# Designing a nanobody against UPF0235 protein E6J09_14225

The target is UPF0235 protein E6J09_14225, or possibly one domain of it, from an unclassified Chloroflexota bacterium. The site spans a helix near its C-terminus and a strand near its N-terminus.

Target sequence: MADRLRVTIRVVPRAREDRLDGMRAGRLVVRVRAAPERGAANRAVQAAIATALGVRASEVRIEQGEASRDKVVSLPPSAAPRLDRLMK

Starting nanobody: EVQLVESGGGLVQPGGSLRLSCAASGFTDGNDVFSWVRQAPGKGLEWVATIVVDENYIDYVDSVQGRFTISRDNAKKSLYLQMNSLRAEDTAVYYCARRDLYMLFSSGYFDKRGQGTLVTVSS

Computed backbone of the complex, before any changes:
Amino acid sequence: MADRLRVTIRVVPRAREDRLDGMRAGRLVVRVRAAPERGAANRAVQAAIATALGVRASEVRIEQGEASRDKVVSLPPSAAPRLDRLMK
Amino acid sequence: EVQLVESGGGLVQPGGSLRLSCAASGFTDGNDVFSWVRQAPGKGLEWVATIVVDENYIDYVDSVQGRFTISRDNAKKSLYLQMNSLRAEDTAVYYCARRDLYMLFSSGYFDKRGQGTLVTVSS
Repeated sequence: MADRLRVTIRVVPRAREDRLDGMRAGRLVVRVRAAPERGAANRAVQAAIATALGVRASEVRIEQGEASRDKVVSLPPSAAPRLDRLMK
Repeated sequence: EVQLVESGGGLVQPGGSLRLSCAASGFTDGNDVFSWVRQAPGKGLEWVATIVVDENYIDYVDSVQGRFTISRDNAKKSLYLQMNSLRAEDTAVYYCARRDLYMLFSSGYFDKRGQGTLVTVSS
């Protein structure tokens, strides 16, 4: 999909809960219970974003930083209204 | 030449209503995501609402939920903000803007906005 919403995120693993925690330093903070290793953290990040923004987890793509806590993710543009509400 | 022109502002009493309009022209890309933002006197920009074409995907800042409605008239290429139950704290210059889809290390989130229309809510 050519026209996607792209967002820089900071992942906080081993958190108490999976949630989106607003913008800090130009990054969307994503907290997940999952450990940072293996694909479990990435799947938890995709699910947390999908739930918070009302899209399917399969529509949340990690475009850069798959092995990093600092990632670029892409989303369908339909996520923009809820993302704007979160970022306020 | 991308252009956004807001209209419909004015003086209204608390509890009153206004309908803002935004005429959009010169957009040739596929970015159909638009927002209303506002700036109260002496304050920074505040996001109000975002719409994706088809009006299927809309959200609002908490302070206007249930009072404001964003919409699009596809035939006229116009955006609207219906503002009901207006309060003094809604006093601001209202801007319509195209939402920037790239949010890489930036706090800004729109790439073009109009000159604004003033809404004053006062007794």

Every structure and every effect on binding described here comes from computation, not experiment. Numbering is sequential along each chain and follows no antibody scheme. Residues belong to the nanobody unless marked as the target's. Each candidate is built on the running best, initially the starting nanobody, and compared with it.

## CDR2 and CDR3 across the site

Candidate 1 is Y57R/D59N. In CDR2, Y57 touches target S78, while D59 rests on target P81 and forms a salt bridge with target R85. Keep or toss, on predicted binding?

Prediction: Toss; binding worsens greatly, and the complex cannot be modelled reliably. Removing a negative charge near target R85 while adding a positive one may be responsible, but neither mutation is isolated.

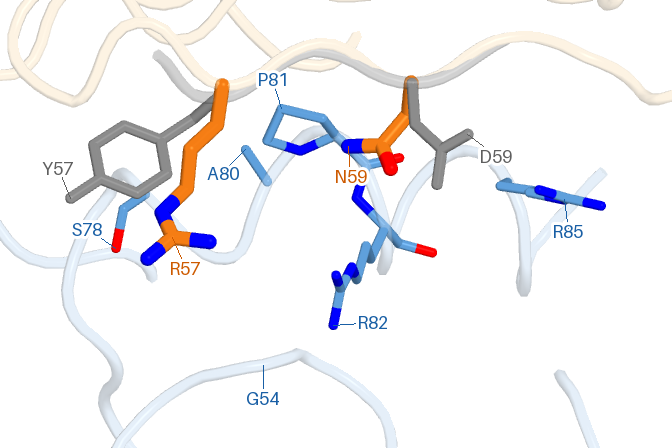
Y57R/D59N near target S78, P81 and R85, with old side chains gray, new ones orange and target residues blue. Throughout, dashed lines are the polar contacts of just the one model drawn; a bond that most other predictions lack is treated as absent in the text.

Candidate 2 is V52S/Y57P/M103V/F105I. V52 and Y57 touch target P81 and S78, respectively. In CDR3, M103 sits among target L5, V7, L83 and M87, and F105 meets target T8 and R27. What is the computed call: keep, cut or indifferent?

Prediction: Cut; binding worsens. S52 gains a hydrogen bond to the backbone of target P77, but V103 only grazes target R6. Losing methionine's hydrophobic contacts and backbone hydrogen bonds probably outweighs that gain.

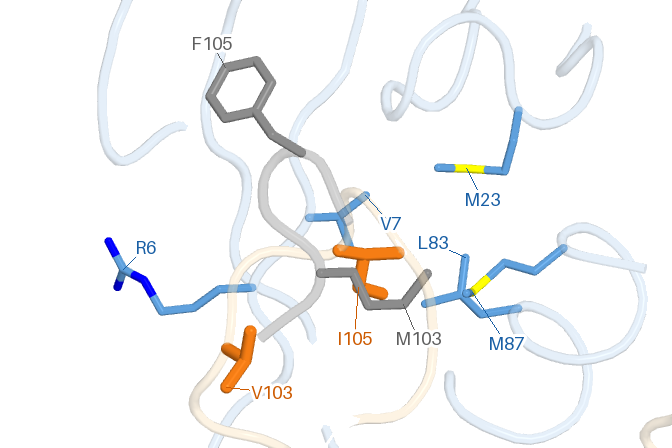
M103V/F105I with target R6, V7, M23, L83 and M87.

Candidate 3 is V33L/T50L/Y57R/M103I. V33, in CDR1, brushes target P77 and A80, and T50 hydrogen-bonds to target D84. Y57 touches target S78, and M103 fills the hydrophobic patch between strand and helix. Is affinity expected to increase?

Prediction: No; a large decrease is expected. No dependable binding arrangement emerges, so the cause is uncertain, although leucine cannot make threonine's side-chain hydrogen bond.

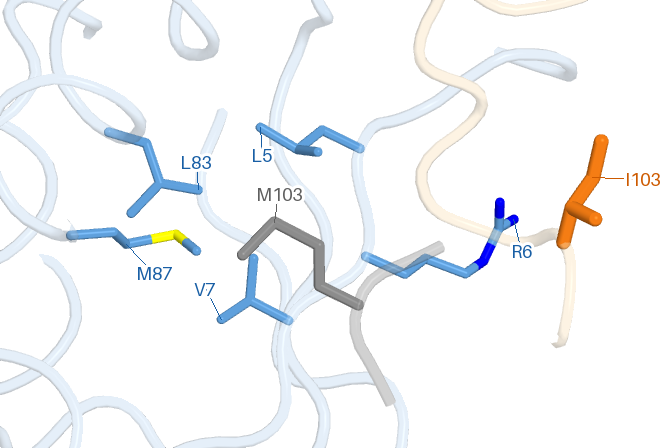
M103I with target L5, V7, L83 and M87.

Candidate 4 is D59W/Y102D/M103Y/L104Q. D59 pairs with target R85, Y102 hydrogen-bonds to target R6, M103 occupies the patch, and L104 lies against target R6 and V72. In what direction, if any, does modelled binding move?

Prediction: Sharply downward, with the nanobody's placement uncertain. A lost salt bridge and crowding in the patch are both plausible causes.

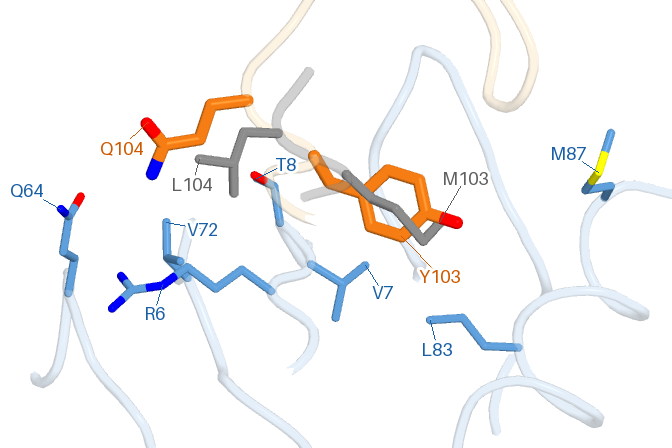
M103Y/L104Q with target R6, V7, V72, L83 and M87.

## The target's arginines and their neighbours

Candidate 5 is N31S/Y102D. N31, in CDR1, has no lasting contact with the target, while Y102 leans on target R6 and hydrogen-bonds to it. Keep or toss, as far as computed binding goes?

Prediction: Keep; binding improves, and this becomes the running best. D102 forms a salt bridge with target R6, L104 gains contact with target V7, and S31 stays out of contact. The new charge pair is the likeliest reason, though the mutations come together.

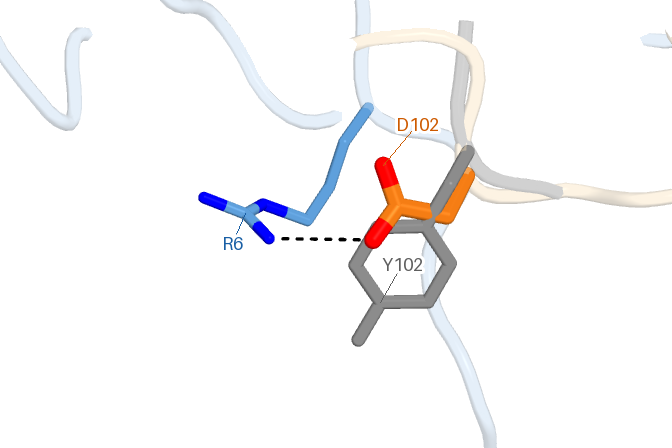
Y102D beside target R6.

Candidate 6 is L101Y. In CDR3, L101 touches target D3, R4, L5 and P77, and makes a backbone hydrogen bond with target R6. Does the modelling say keep, cut or indifferent?

Prediction: Cut; binding worsens greatly. Y101 retains most of these contacts, but M103 loses target L5, and L104 loses target R6 and V7. The larger ring seems to unseat the neighbouring part of the loop.

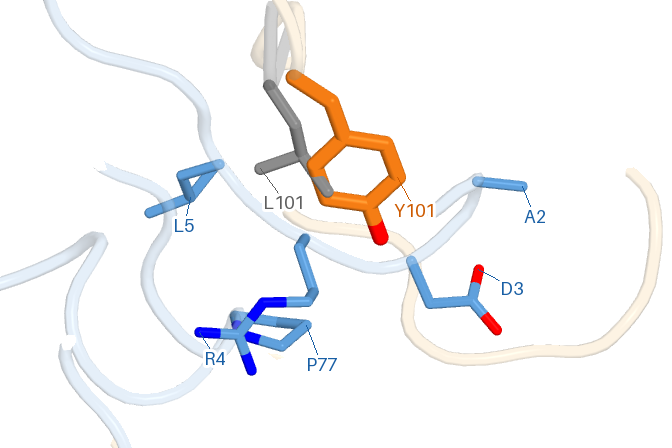
L101Y with target D3, R4, L5 and P77.

Candidate 7 is D59G. D59 lies against target P81 and makes the salt bridge with target R85. Is this mutation expected to raise affinity?

Prediction: No; a large drop is expected. G59 only skims target P81, and the bridge is gone. This single mutation suggests that the charge pair matters, although glycine's flexibility may also contribute.

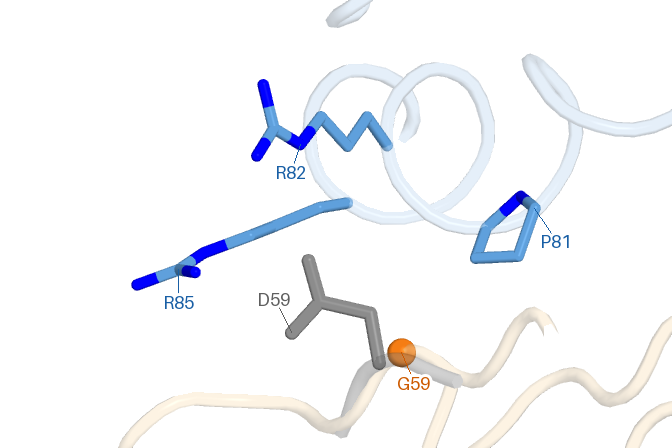
D59G with target P81, R82 and R85.

Candidate 8 is D59I/R99K/D102L/Y109I. D59, R99 and D102 form salt bridges with target R85, D84 and R6, respectively, and Y109 touches target D84 and M87. Which way, if at all, does predicted binding move?

Prediction: Far downward, with no trustworthy model of the complex. Replacing both aspartates with hydrophobic residues probably deprives the target's arginines of partners.

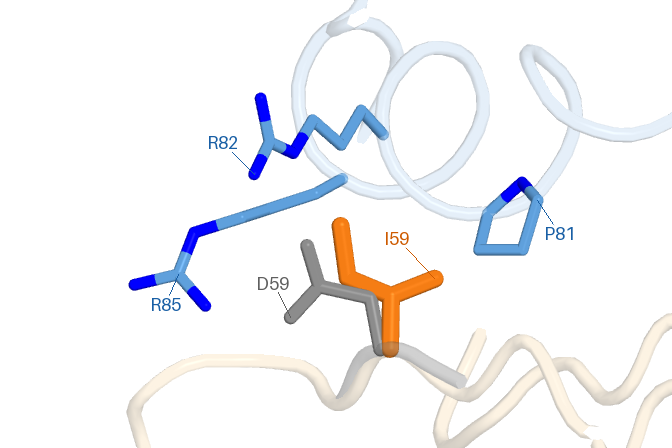
D59I with target P81, R82 and R85.

Candidate 9 is Y57F/D102T. Y57 rests on target S78, and D102 pairs with target R6. Keep or toss, judging by modelled binding?

Prediction: Toss; binding worsens. F57 still touches target S78, whereas T102 has no consistent partner, so the missing salt bridge is the likelier cause.

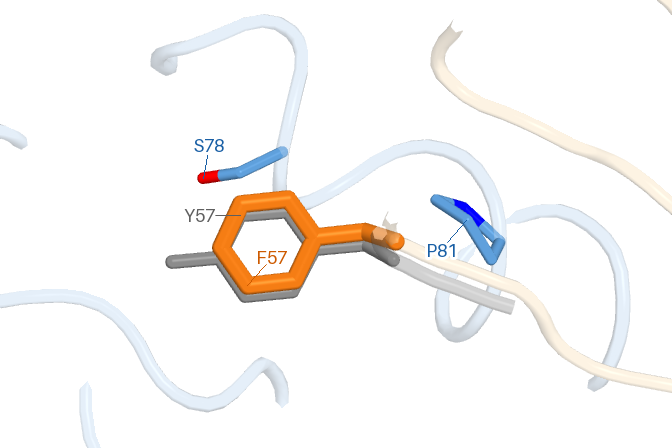
Y57F with target S78 and P81.

## CDR3 along the strand

Candidate 10 is Y57S/L104T/F105L/S107G. Y57 touches target S78, and L104 meets target R6, V7, T8 and V72. F105 and S107 make no persistent contact in the running best. What is the predicted verdict: keep, cut or indifferent?

Prediction: Keep; binding improves, and all four mutations pass into the running best. S57 still touches target S78, T104 retains target R6, V7 and V72, and L105 and G107 remain unengaged. These contacts do not explain the gain.

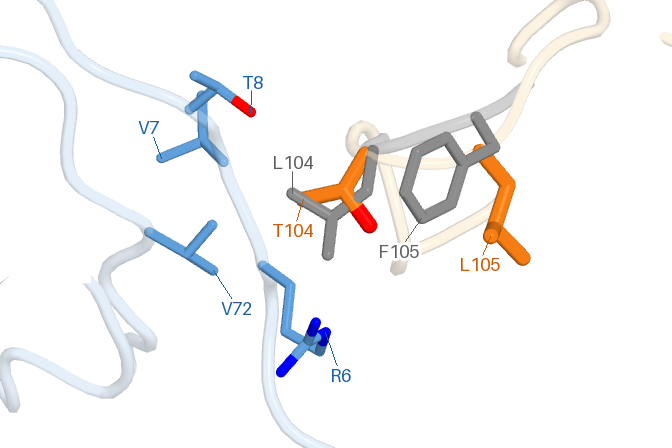
L104T/F105L with target R6, V7, T8 and V72.

Candidate 11 is S57Q/M103Q/T104Q/F110N. S57 touches target S78, M103 fills the patch, T104 lies along the strand, and F110 grazes target D84. Should we expect higher affinity?

Prediction: No; a decrease is expected. Q103 loses target L5, Q104 trades its contacts for a hydrogen bond to target T8, and N110 is out of contact. A polar amide probably suits the patch less well than methionine, though the other mutations may share the blame.

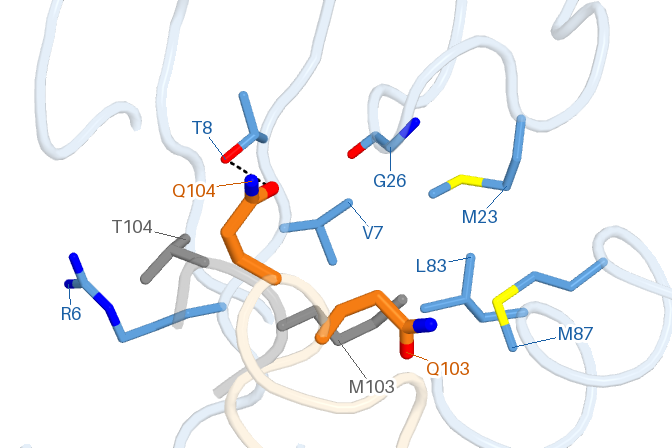
M103Q/T104Q with target R6, V7, T8, L83 and M87.

Candidate 12 is D102S. D102 lies against target R6 and forms a salt bridge with it. In what direction, if any, does computed binding shift?

Prediction: Steeply downward. S102 loses touch with the target, and L101 gives up its backbone hydrogen bond to target R6 while L105 gains one. The aspartate apparently helps align the loop as well as supplying charge.

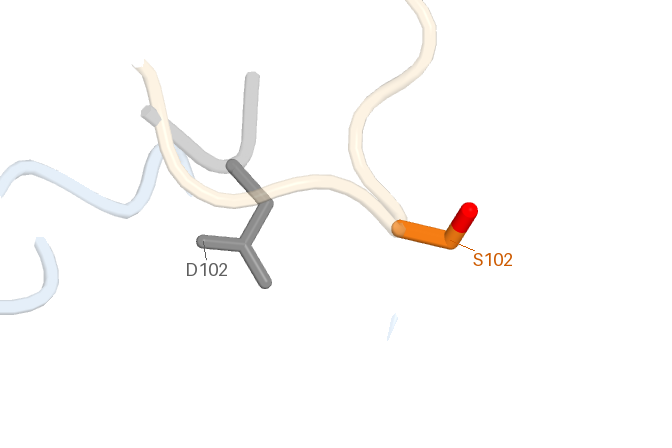
D102S, with no target residue near enough to be drawn.

Candidate 13 is S31R/D59S/R99K/L101D. S31 now touches target P77, D59 and R99 pair with target R85 and D84, and L101 meets target D3, R4, L5 and P77. Keep or toss, for predicted binding?

Prediction: Toss; binding is far worse, and the nanobody cannot be placed reliably. Losing D59 and putting a charge in place of L101 are both plausible contributors.

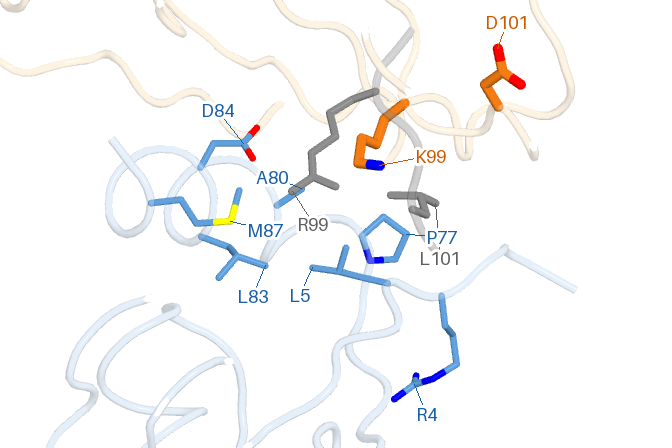
R99K/L101D with target R4, L5, P77 and D84.

## Between strand and helix

Candidate 14 is M103G. M103 contacts target L5, V7, L83 and M87, and makes a backbone hydrogen bond with target R6. Is the computed call keep, cut or indifferent?

Prediction: Cut; binding worsens. The backbone bond survives, but the hydrophobic contacts vanish, and D102 and T104 lose some contact with the strand. Methionine probably both fills the patch and steadies its neighbours.

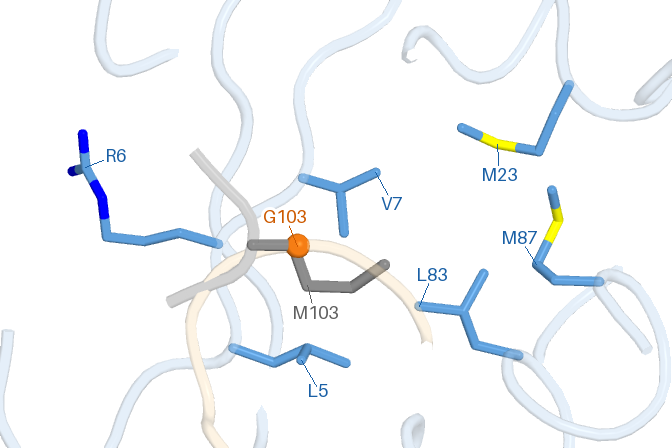
M103G with target L5, R6, V7, L83 and M87.

Candidate 15 is R99A/L101F. R99 forms the salt bridge with target D84, and L101 sits against target D3, R4, L5 and P77. Is a gain in affinity expected?

Prediction: No; a large loss is expected, and no convincing complex emerges. Alanine cannot form the bridge, and phenylalanine may disturb the loop as tyrosine seems to, but these effects cannot be separated.

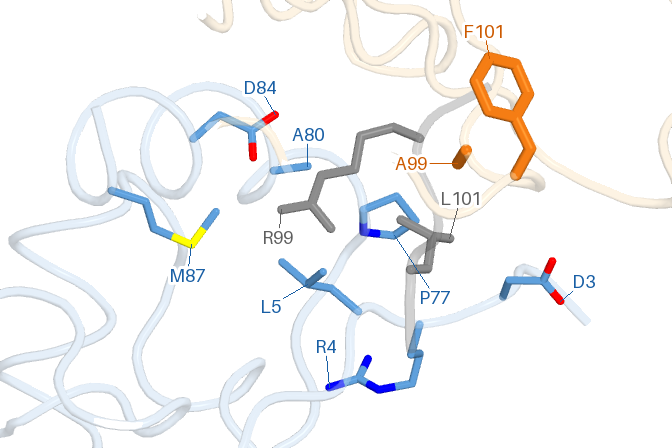
R99A/L101F with target R4, L5, P77, A80 and D84.

Candidate 16 is Y109L. In CDR3, Y109 rests on target M87 at the end of the helix. Which way, if any, does modelled binding go?

Prediction: Upward, making this the running best. L109 only brushes target D84 and M87, R99 gains contact with target A80, and framework W47 loses target K88. A smaller side chain may let R99 settle against the helix, but the contacts offer no clear explanation.

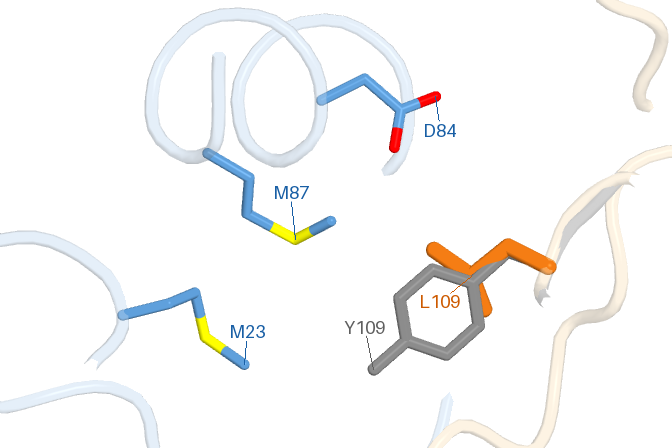
Y109L with target M23, D84 and M87.

Candidate 17 is M103W. M103 reaches from target L5 and V7 in the strand to target L83 and M87 in the helix. Keep or toss, on computed binding?

Prediction: Toss; binding worsens. W103 keeps the backbone bond and most of the patch but loses target M87, and R99 loses target A80. The rigid ring probably fits less well than flexible methionine.

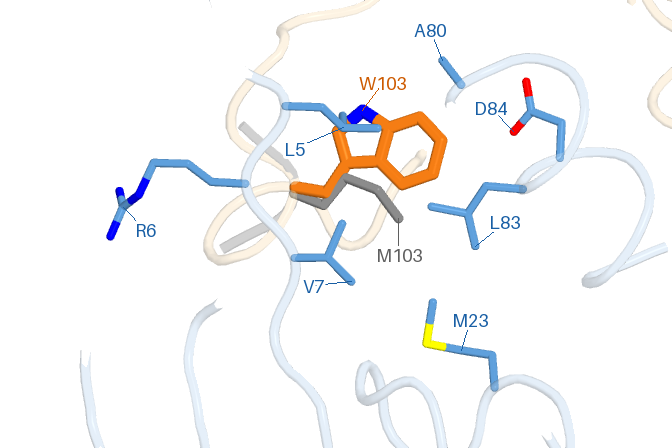
M103W with target L5, R6, V7, A80 and L83.

## The whole interface

The overall best is candidate 16, which carries N31S/Y57S/Y102D/L104T/F105L/S107G/Y109L and is predicted to bind far better than the starting nanobody.

Final sequence: EVQLVESGGGLVQPGGSLRLSCAASGFTDGSDVFSWVRQAPGKGLEWVATIVVDENSIDYVDSVQGRFTISRDNAKKSLYLQMNSLRAEDTAVYYCARRDLDMTLSGGLFDKRGQGTLVTVSS

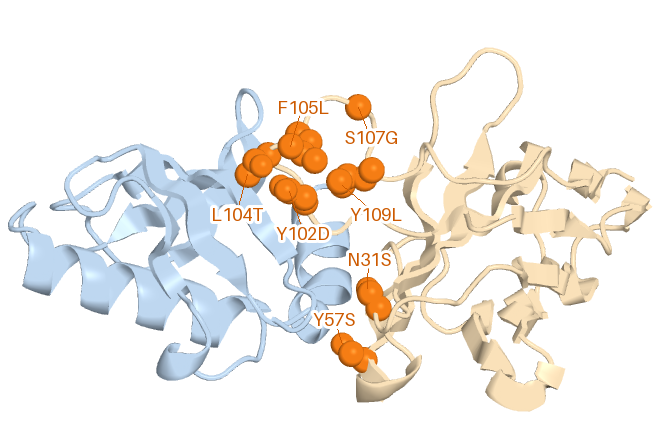
The final complex, with the target pale blue, the nanobody pale orange and side chains that differ from the start as orange spheres.

The predictions favor complementary charges around a hydrophobic centre. The best-supported charges are D59, facing target R85, and D102, facing target R6, since mutating either alone causes a large predicted loss. R99 pairs with target D84 and T50 hydrogen-bonds to it, though neither is tested alone. Framework W47 and D62 also contact the helix but are never varied.

Along the strand, the predictions favor leucine at 101 and methionine at 103. Both make backbone hydrogen bonds with target R6, and methionine reaches into the patch formed by target L5, V7, L83 and M87. Leucine is preferred to tyrosine at 109, while small polar residues at 57 and 104 are supported only as part of a group.

The modelled results argue against removing either key aspartate, placing an aromatic ring at 101, or exchanging M103 for a much smaller or bulkier residue.